Substitutions in a minibinder against a bacterial NIPSNAP family protein

The surface covered by the binder combined a helical stretch of the target, a bacterial NIPSNAP family containing protein, with a neighboring strand whose backbone was available for hydrogen bonding. The binder was a 93-residue minibinder. All structures and effects described here were computed by modelling the interface, and none was measured.

Target sequence: MRLVEILSYRLKPSAAPAFHQLVSEQSAPLLRAWGTDVVAHGISTHEADAYFLIRAYNDRADLQQSQDRFYASAAWRSGPREEIVAKIESALSTQLWLSDAGVEDLRAHNRDAPAG

Starting binder sequence: MRVEELEKEISEVLRTRSFKKENIERILEEAADEGLLSEAFLRFLRYGSQFVPPKKIVPIMKKLIEKYSKMPSEEAKNAVEYLESEVESFESR

Here is the predicted structure of the unmutated complex.
Amino acid sequence: MRLVEILSYRLKPSAAPAFHQLVSEQSAPLLRAWGTDVVAHGISTHEADAYFLIRAYNDRADLQQSQDRFYASAAWRSGPREEIVAKIESALSTQLWLSDAGVEDLRAHNRDAPAG
Amino acid sequence: MRVEELEKEISEVLRTRSFKKENIERILEEAADEGLLSEAFLRFLRYGSQFVPPKKIVPIMKKLIEKYSKMPSEEAKNAVEYLESEVESFESR
């Protein structure tokens, strides 16, 4: 069983290609280097200015501790943070439980969602 | 009166985990002006500061440090320690 967070962002107009490049080349690799399971991310299939980021954790404590450490880190704050934050207009975070198999299915079907 | 309104807005963001970034910034600025200190606001600050650029968040945190340093409670002392560490992190190159 994994606790899965689905982050939905609304981005500033026309920001999605640059945001996706930042996440793909900097944020996601950095998250993974810090031990976070970044399951999938990409521009939402329904709209060009909507972006999703799906991460998996062991439980709520793991999620909170992992995110607190990562977002306070020098690597994040002196790296992609400023450009990422600048492109976000709004966000919604939803959390749900999935089996390990459910997470792997999500990963397999949404890996590196369409870059264009 | 203003404090009660801010606390309702803070609770709504924490409950829904849905926000517009400009609302996060406004709530933080207004709470700092009021010197608001509550468990809900401190949770909101930890959550919301992740979405605010350093140019805006550092002055807000410094104002909170100034206000909280005048308060004798353990909650205020712990908040100041957290905030000082955060400001140092943002100001170190």

In the starting design, binder Arg17, Phe19 and Lys21 paired backbone to backbone with target Ser93, Ala91 and Glu89, respectively. Along the helical stretch, binder Gln50 rested against target Tyr71, binder Ser49 and Val52 offered backbone hydrogen bonds to target Arg81, and binder Glu86, Ser89 and Phe90 gathered around target Arg77. Each candidate was built on and compared with the running best, initially this design. All substitutions were in the binder.

The first candidate, Ser49→Glu/Phe51→Met, altered the third helix, where Ser49 bonded to target Arg81 and Phe51 only grazed target Tyr9, Arg81, Val85 and Ile88. The pair was predicted to be neutral and was not kept. In a shifted pose, Glu49 formed salt bridges with target Arg77 and Arg81, and Met51 lay against target Val85. Lost packing of binder Gln50 on target Tyr71 and binder Phe90 on target Arg81 may have offset these gains.

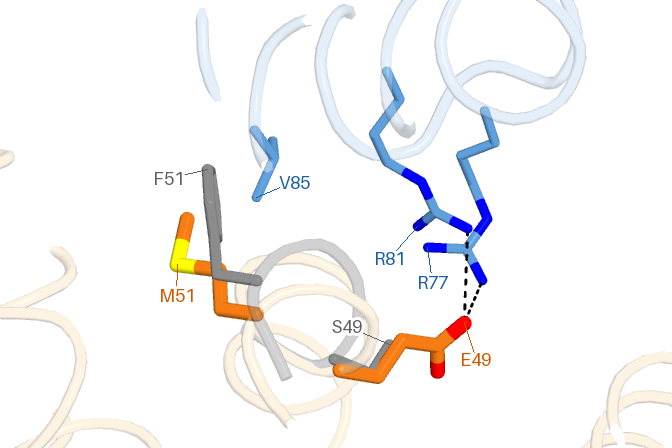
Ser49→Glu/Phe51→Met near target Arg77, Arg81 and Val85, with the earlier binder overlaid on the new pose, old side chains gray, new ones orange and target residues blue. Dashes in these pictures mark polar contacts in a single prediction; the text follows the consensus of the predictions, so the two can differ.

Phe19→Tyr/Glu86→Gln changed a strand residue that packed against target Ala91 and a fifth-helix residue that formed a salt bridge with target Arg77. The predicted effect was negative, and the binder could not be placed reliably. Either the added hydroxyl or the lost charge could have been responsible.

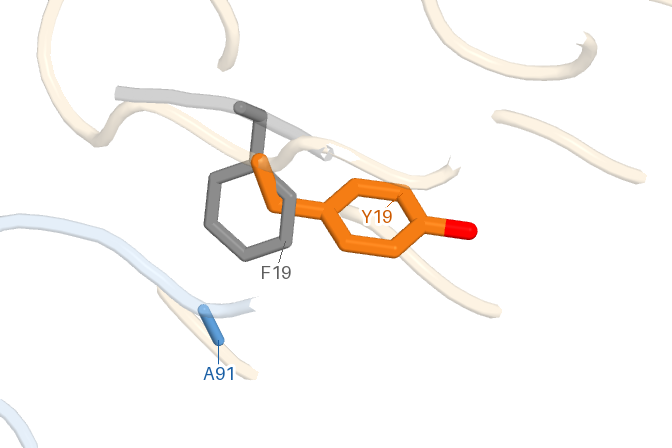
Phe19→Tyr beside target Ala91.

Glu86→His replaced the acidic partner of target Arg77 on its own. It was predicted to be deleterious. No dependable pose emerged, but a largely uncharged histidine would be unlikely to preserve the salt bridge.

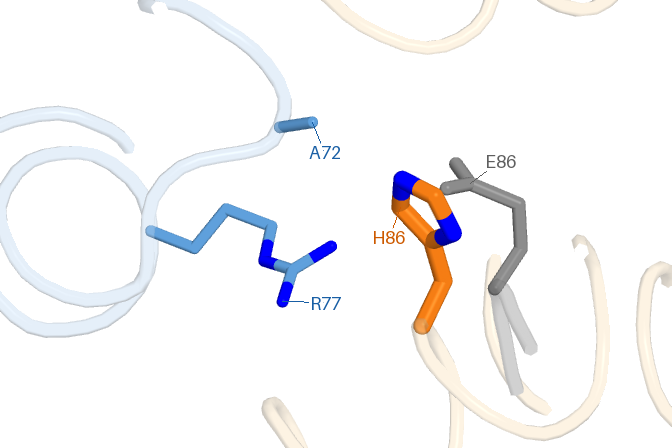
Glu86→His with target Ala72 and Arg77.

Phe19→Ile exchanged the ring lying on target Ala91 for a branched aliphatic side chain. The predicted effect was negative, with the binding geometry left uncertain. Because isoleucine is hydrophobic and suits strands, the result suggested that the size or flat shape of phenylalanine mattered.

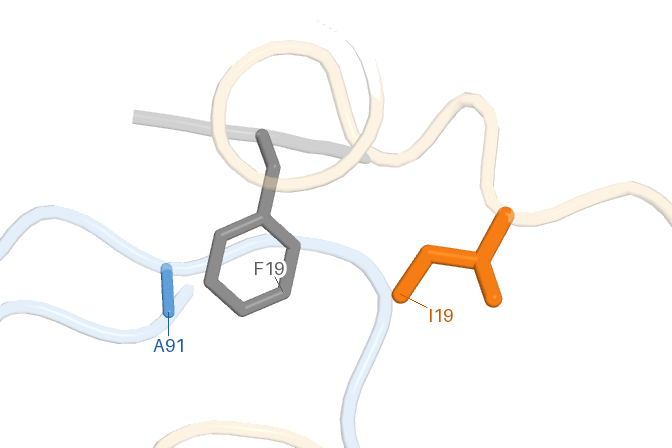
Phe19→Ile beside target Ala91, with the variant overlaid on the earlier pose.

Glu86→Phe put an aromatic ring in place of the carboxylate facing target Arg77. This candidate was predicted to be deleterious and gave no trustworthy placement. Although rings can stack on arginine, that possibility apparently did not compensate for the missing charge pair.

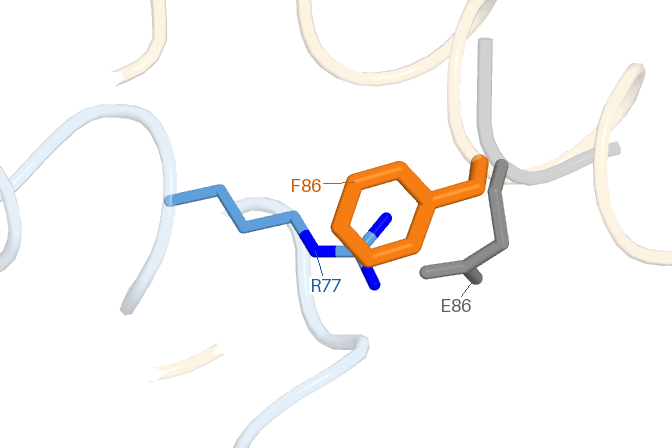
Glu86→Phe with target Arg77.

Val52→Asp introduced an acid at a loop position whose backbone bonded to target Arg81. It was predicted to be beneficial and became the running best. Asp52 lost that bond and only brushed target Val85, while binder Phe19 gained packing against target Ile88 and binder Pro54 against target Glu82. The benefit may therefore have been indirect.

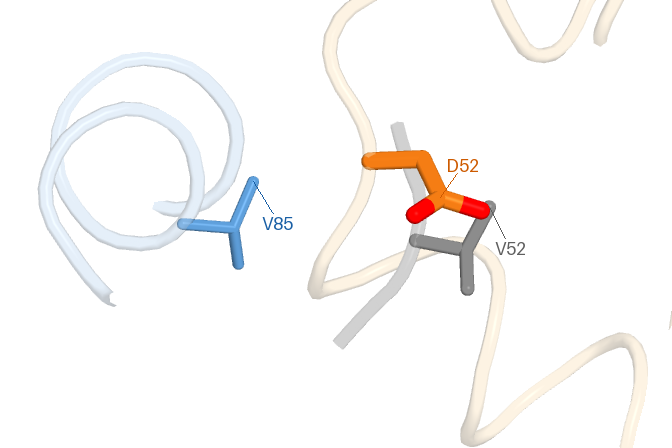
Val52→Asp near target Val85.

On the Asp52 background, Glu86→Arg reversed the charge of the residue that had paired with target Arg77. The predicted effect was strongly negative, and the complex could not be modelled with confidence. Repulsion from target Arg77 and Arg81 was a plausible cause, added to the loss of negative charge shared by every replacement of Glu86.

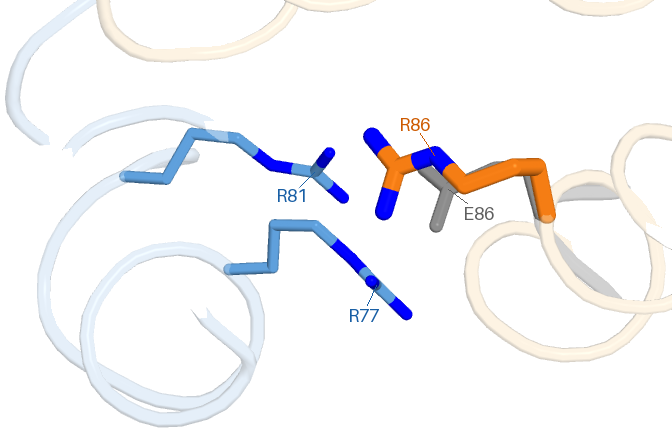
Glu86→Arg with target Arg77 and Arg81, the variant superimposed on the earlier pose.

Asp52→Val/Pro54→Lys restored valine where aspartate had skimmed target Val85 and replaced the fourth-helix proline that lay against target Glu82. The combination was predicted to be strongly beneficial and became the running best. The pose shifted, Val52 regained its bond to target Arg81, and the Lys54 backbone bonded to target Glu82. Binder Arg17 gave up a salt bridge with target Asp68 and recovered its pairing with target Ser93, while binder Ser18 lost its strand contacts and binder Phe90 returned to target Arg77.

This design differed from the start only by Pro54→Lys, which thus accounted for the net gain. Unlike proline, lysine has a backbone amide hydrogen to donate, and this may have mattered as much as its charge.

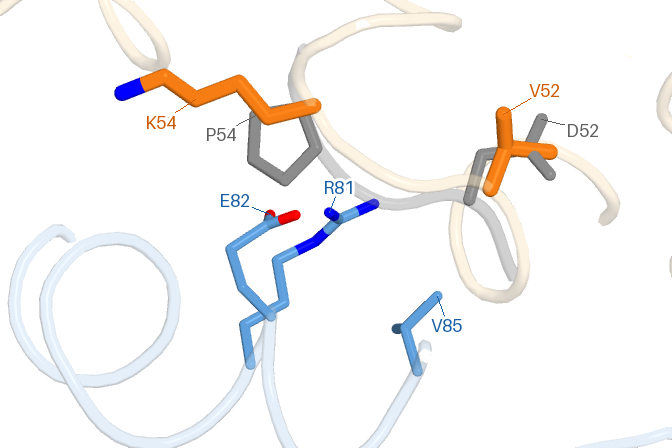
Asp52→Val/Pro54→Lys with target Arg81, Glu82 and Val85, the earlier binder overlaid on the new pose.

Phe90→Trp enlarged the binder ring that rested on target Arg77 and Arg81. The predicted effect was neutral, so phenylalanine stayed. Tryptophan touched the same arginines, suggesting that the smaller ring already supplied the useful surface.

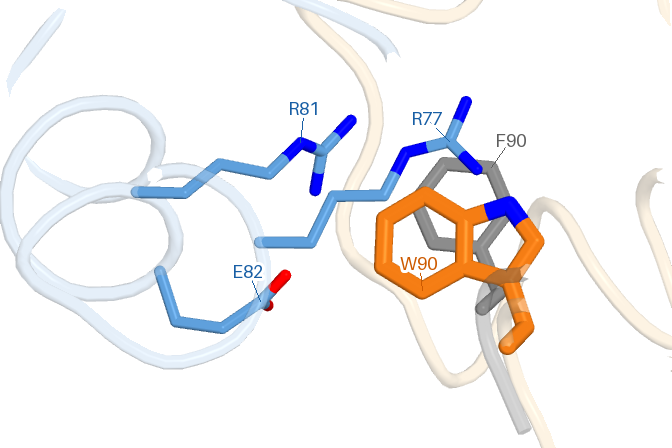
Phe90→Trp with target Arg77, Arg81 and Glu82.

Lys21→Phe changed a second-helix residue that bonded to the backbones of target Val85 and Glu89 and sat near the like charge of target Lys12. Its predicted effect was positive, and it was carried forward with Lys54. Phe21 kept the backbone pairing with target Glu89 and settled against target Val85, Ile88 and Ser90. Covering this largely nonpolar patch and relieving the repulsion probably both helped.

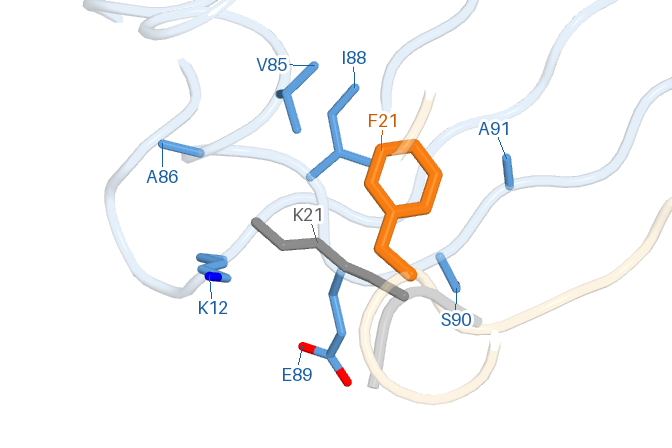
Lys21→Phe among target Lys12, Val85, Ile88, Glu89 and Ser90.

Arg17→Phe/Lys21's successor Phe21 were next changed together, as Arg17→Phe/Phe21→Leu, at the loop residue paired with target Ser93 and the ring covering target Val85, Ile88 and Ser90. The candidate was predicted to be strongly deleterious. Both backbone pairings survived, but Leu21 packed only against target Ile88. Reduced coverage may have contributed, although its effect could not be separated from removal of the arginine.

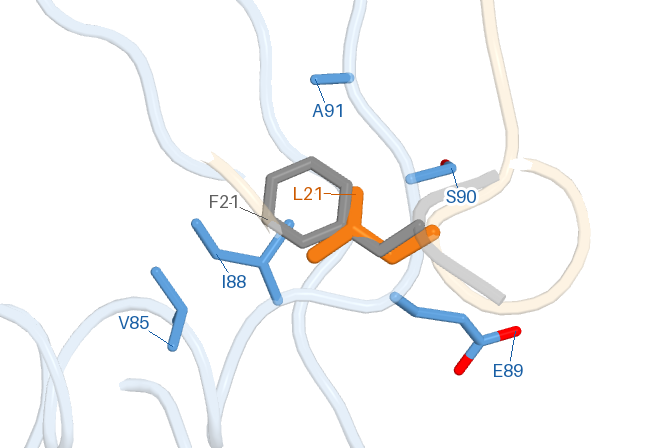
Phe21→Leu with target Val85, Ile88, Glu89, Ser90 and Ala91.

Phe51→His placed a smaller, more polar ring at a position in only glancing contact with target Arg81 and Val85. A large negative effect was predicted. His51 packed against target Leu7, Tyr9 and Ala91 in a shifted pose, and binder Arg17 and Phe19 lost their backbone bonds to target Ser93 and Ala91. New salt bridges elsewhere apparently could not make up for the disrupted strand pairing.

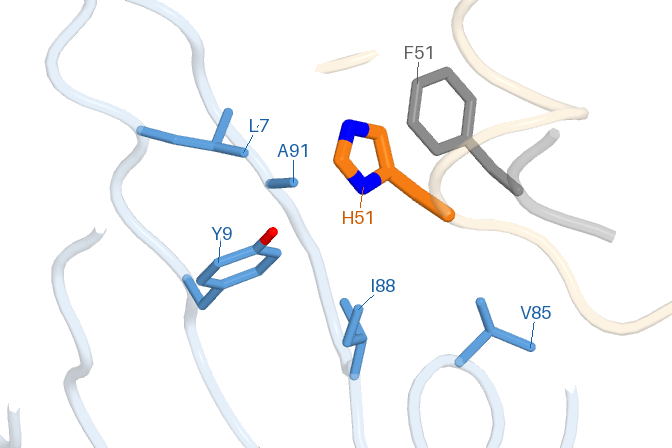
Phe51→His with target Leu7, Tyr9, Val85, Ile88 and Ala91.

Arg17→Leu/Val52→Asp altered residues whose backbones bonded to target Ser93 and Arg81, respectively. The pair was predicted to be strongly deleterious, and no reliable pose was available to explain why. Asp52 had been favorable earlier, so the cause could have been Leu17 or a poor fit of Asp52 with the substitutions adopted since.

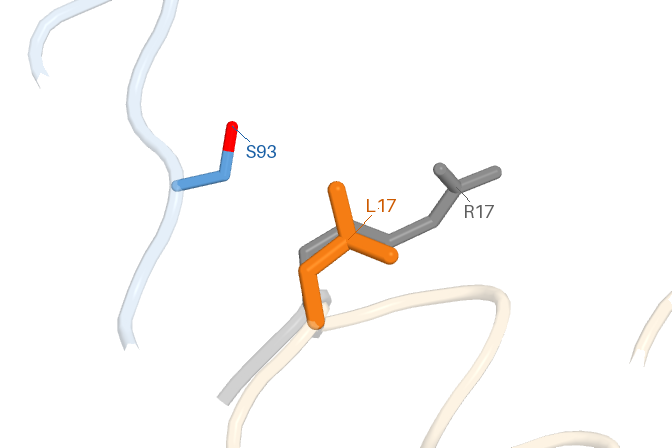
Arg17→Leu beside target Ser93, with the variant overlaid on the earlier pose.

Pro53→Lys/Lys54→Tyr replaced a loop proline resting on target Val85 and its neighbor, which bonded to target Glu82. The predicted effect was strongly negative. Lys53 touched target Ala86 instead, while Tyr54 kept the backbone bond, packed against target Arg81 and Glu82, and bonded to the backbone of target Arg77. However, binder Arg17 lost its pairing with target Ser93, and binder Phe19 and Phe90 lost packing on target Ala91 and Arg81, respectively. A looser loop or the bulky tyrosine may have unsettled the wider interface.

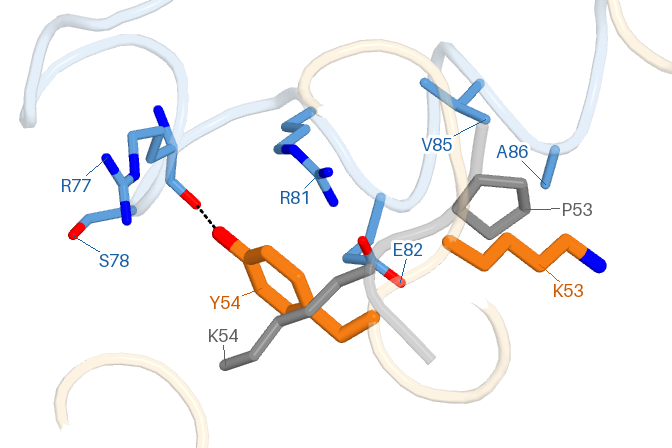
Pro53→Lys/Lys54→Tyr with target Arg77, Arg81, Glu82, Val85 and Ala86.

Arg17→Ser/Lys20→Arg shortened the residue paired with target Ser93 and changed a strand lysine lying against target Ser90. This combination was predicted to be deleterious. Ser17 retained the backbone bond, and Arg20 added packing and a salt bridge with target Glu89, so the contacts did not explain the decline.

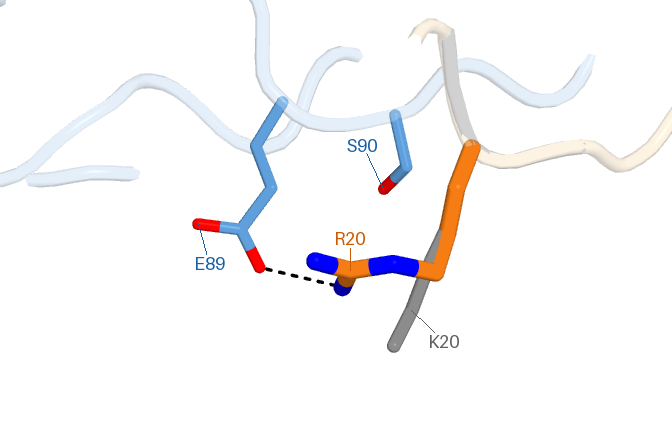
Lys20→Arg in the double substitution, with target Glu89 and Ser90.

Lys20→Arg was then made alone, at the same contact with target Ser90. It was predicted to be neutral and was not retained. The salt bridge with target Glu89 formed again, perhaps too exposed to solvent to add much. By comparison, the preceding decline probably came from Arg17→Ser, implying a role for the arginine side chain beyond the backbone bond.

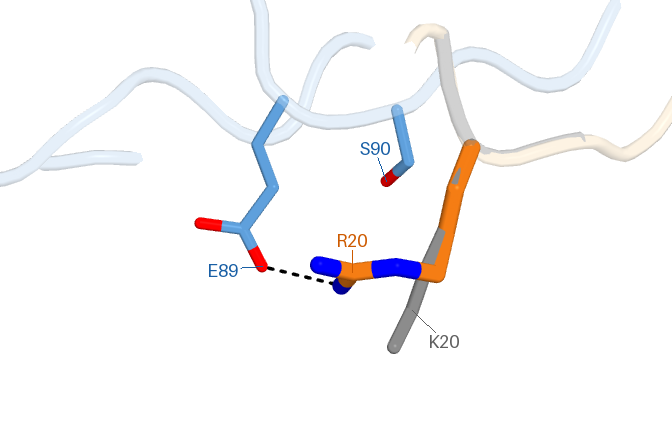
Lys20→Arg alone, with target Glu89 and Ser90.

The best design overall carried Lys21→Phe/Pro54→Lys relative to the start. Their combined predicted effect was strongly positive, and the interface was modelled with confidence.

Final binder sequence: MRVEELEKEISEVLRTRSFKFENIERILEEAADEGLLSEAFLRFLRYGSQFVPKKKIVPIMKKLIEKYSKMPSEEAKNAVEYLESEVESFESR

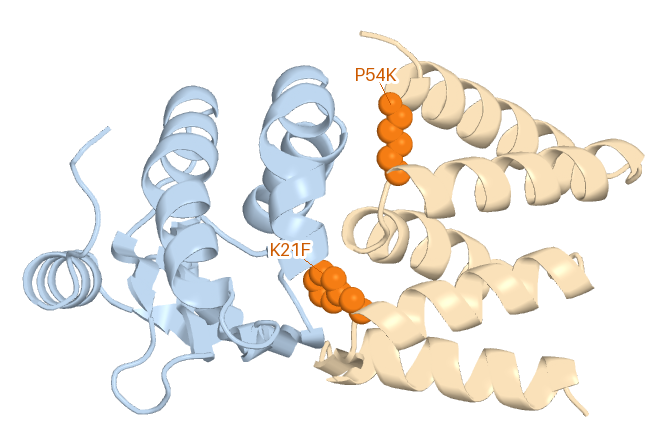
The whole final complex, with the target pale blue, the binder pale orange and the side chains of Lys21→Phe/Pro54→Lys as orange spheres.

Along the target strand, the predictions favored backbone pairing from binder positions 17, 19 and 21, with arginine at 17, phenylalanine at 19 over target Ala91, and phenylalanine at 21 over target Val85, Ile88 and Ser90. Along the helical stretch, they favored a residue at binder position 54 able to donate a backbone hydrogen bond to target Glu82, as lysine could, with binder Val52 and Pro53 retained beside it. Target Arg77 was best met by an acid at binder position 86, accompanied by either phenylalanine or tryptophan at 90. The predictions argued against a neutral or positive residue at binder position 86, isoleucine at 19, histidine at 51, and new local contacts that came at the expense of the strand pairing.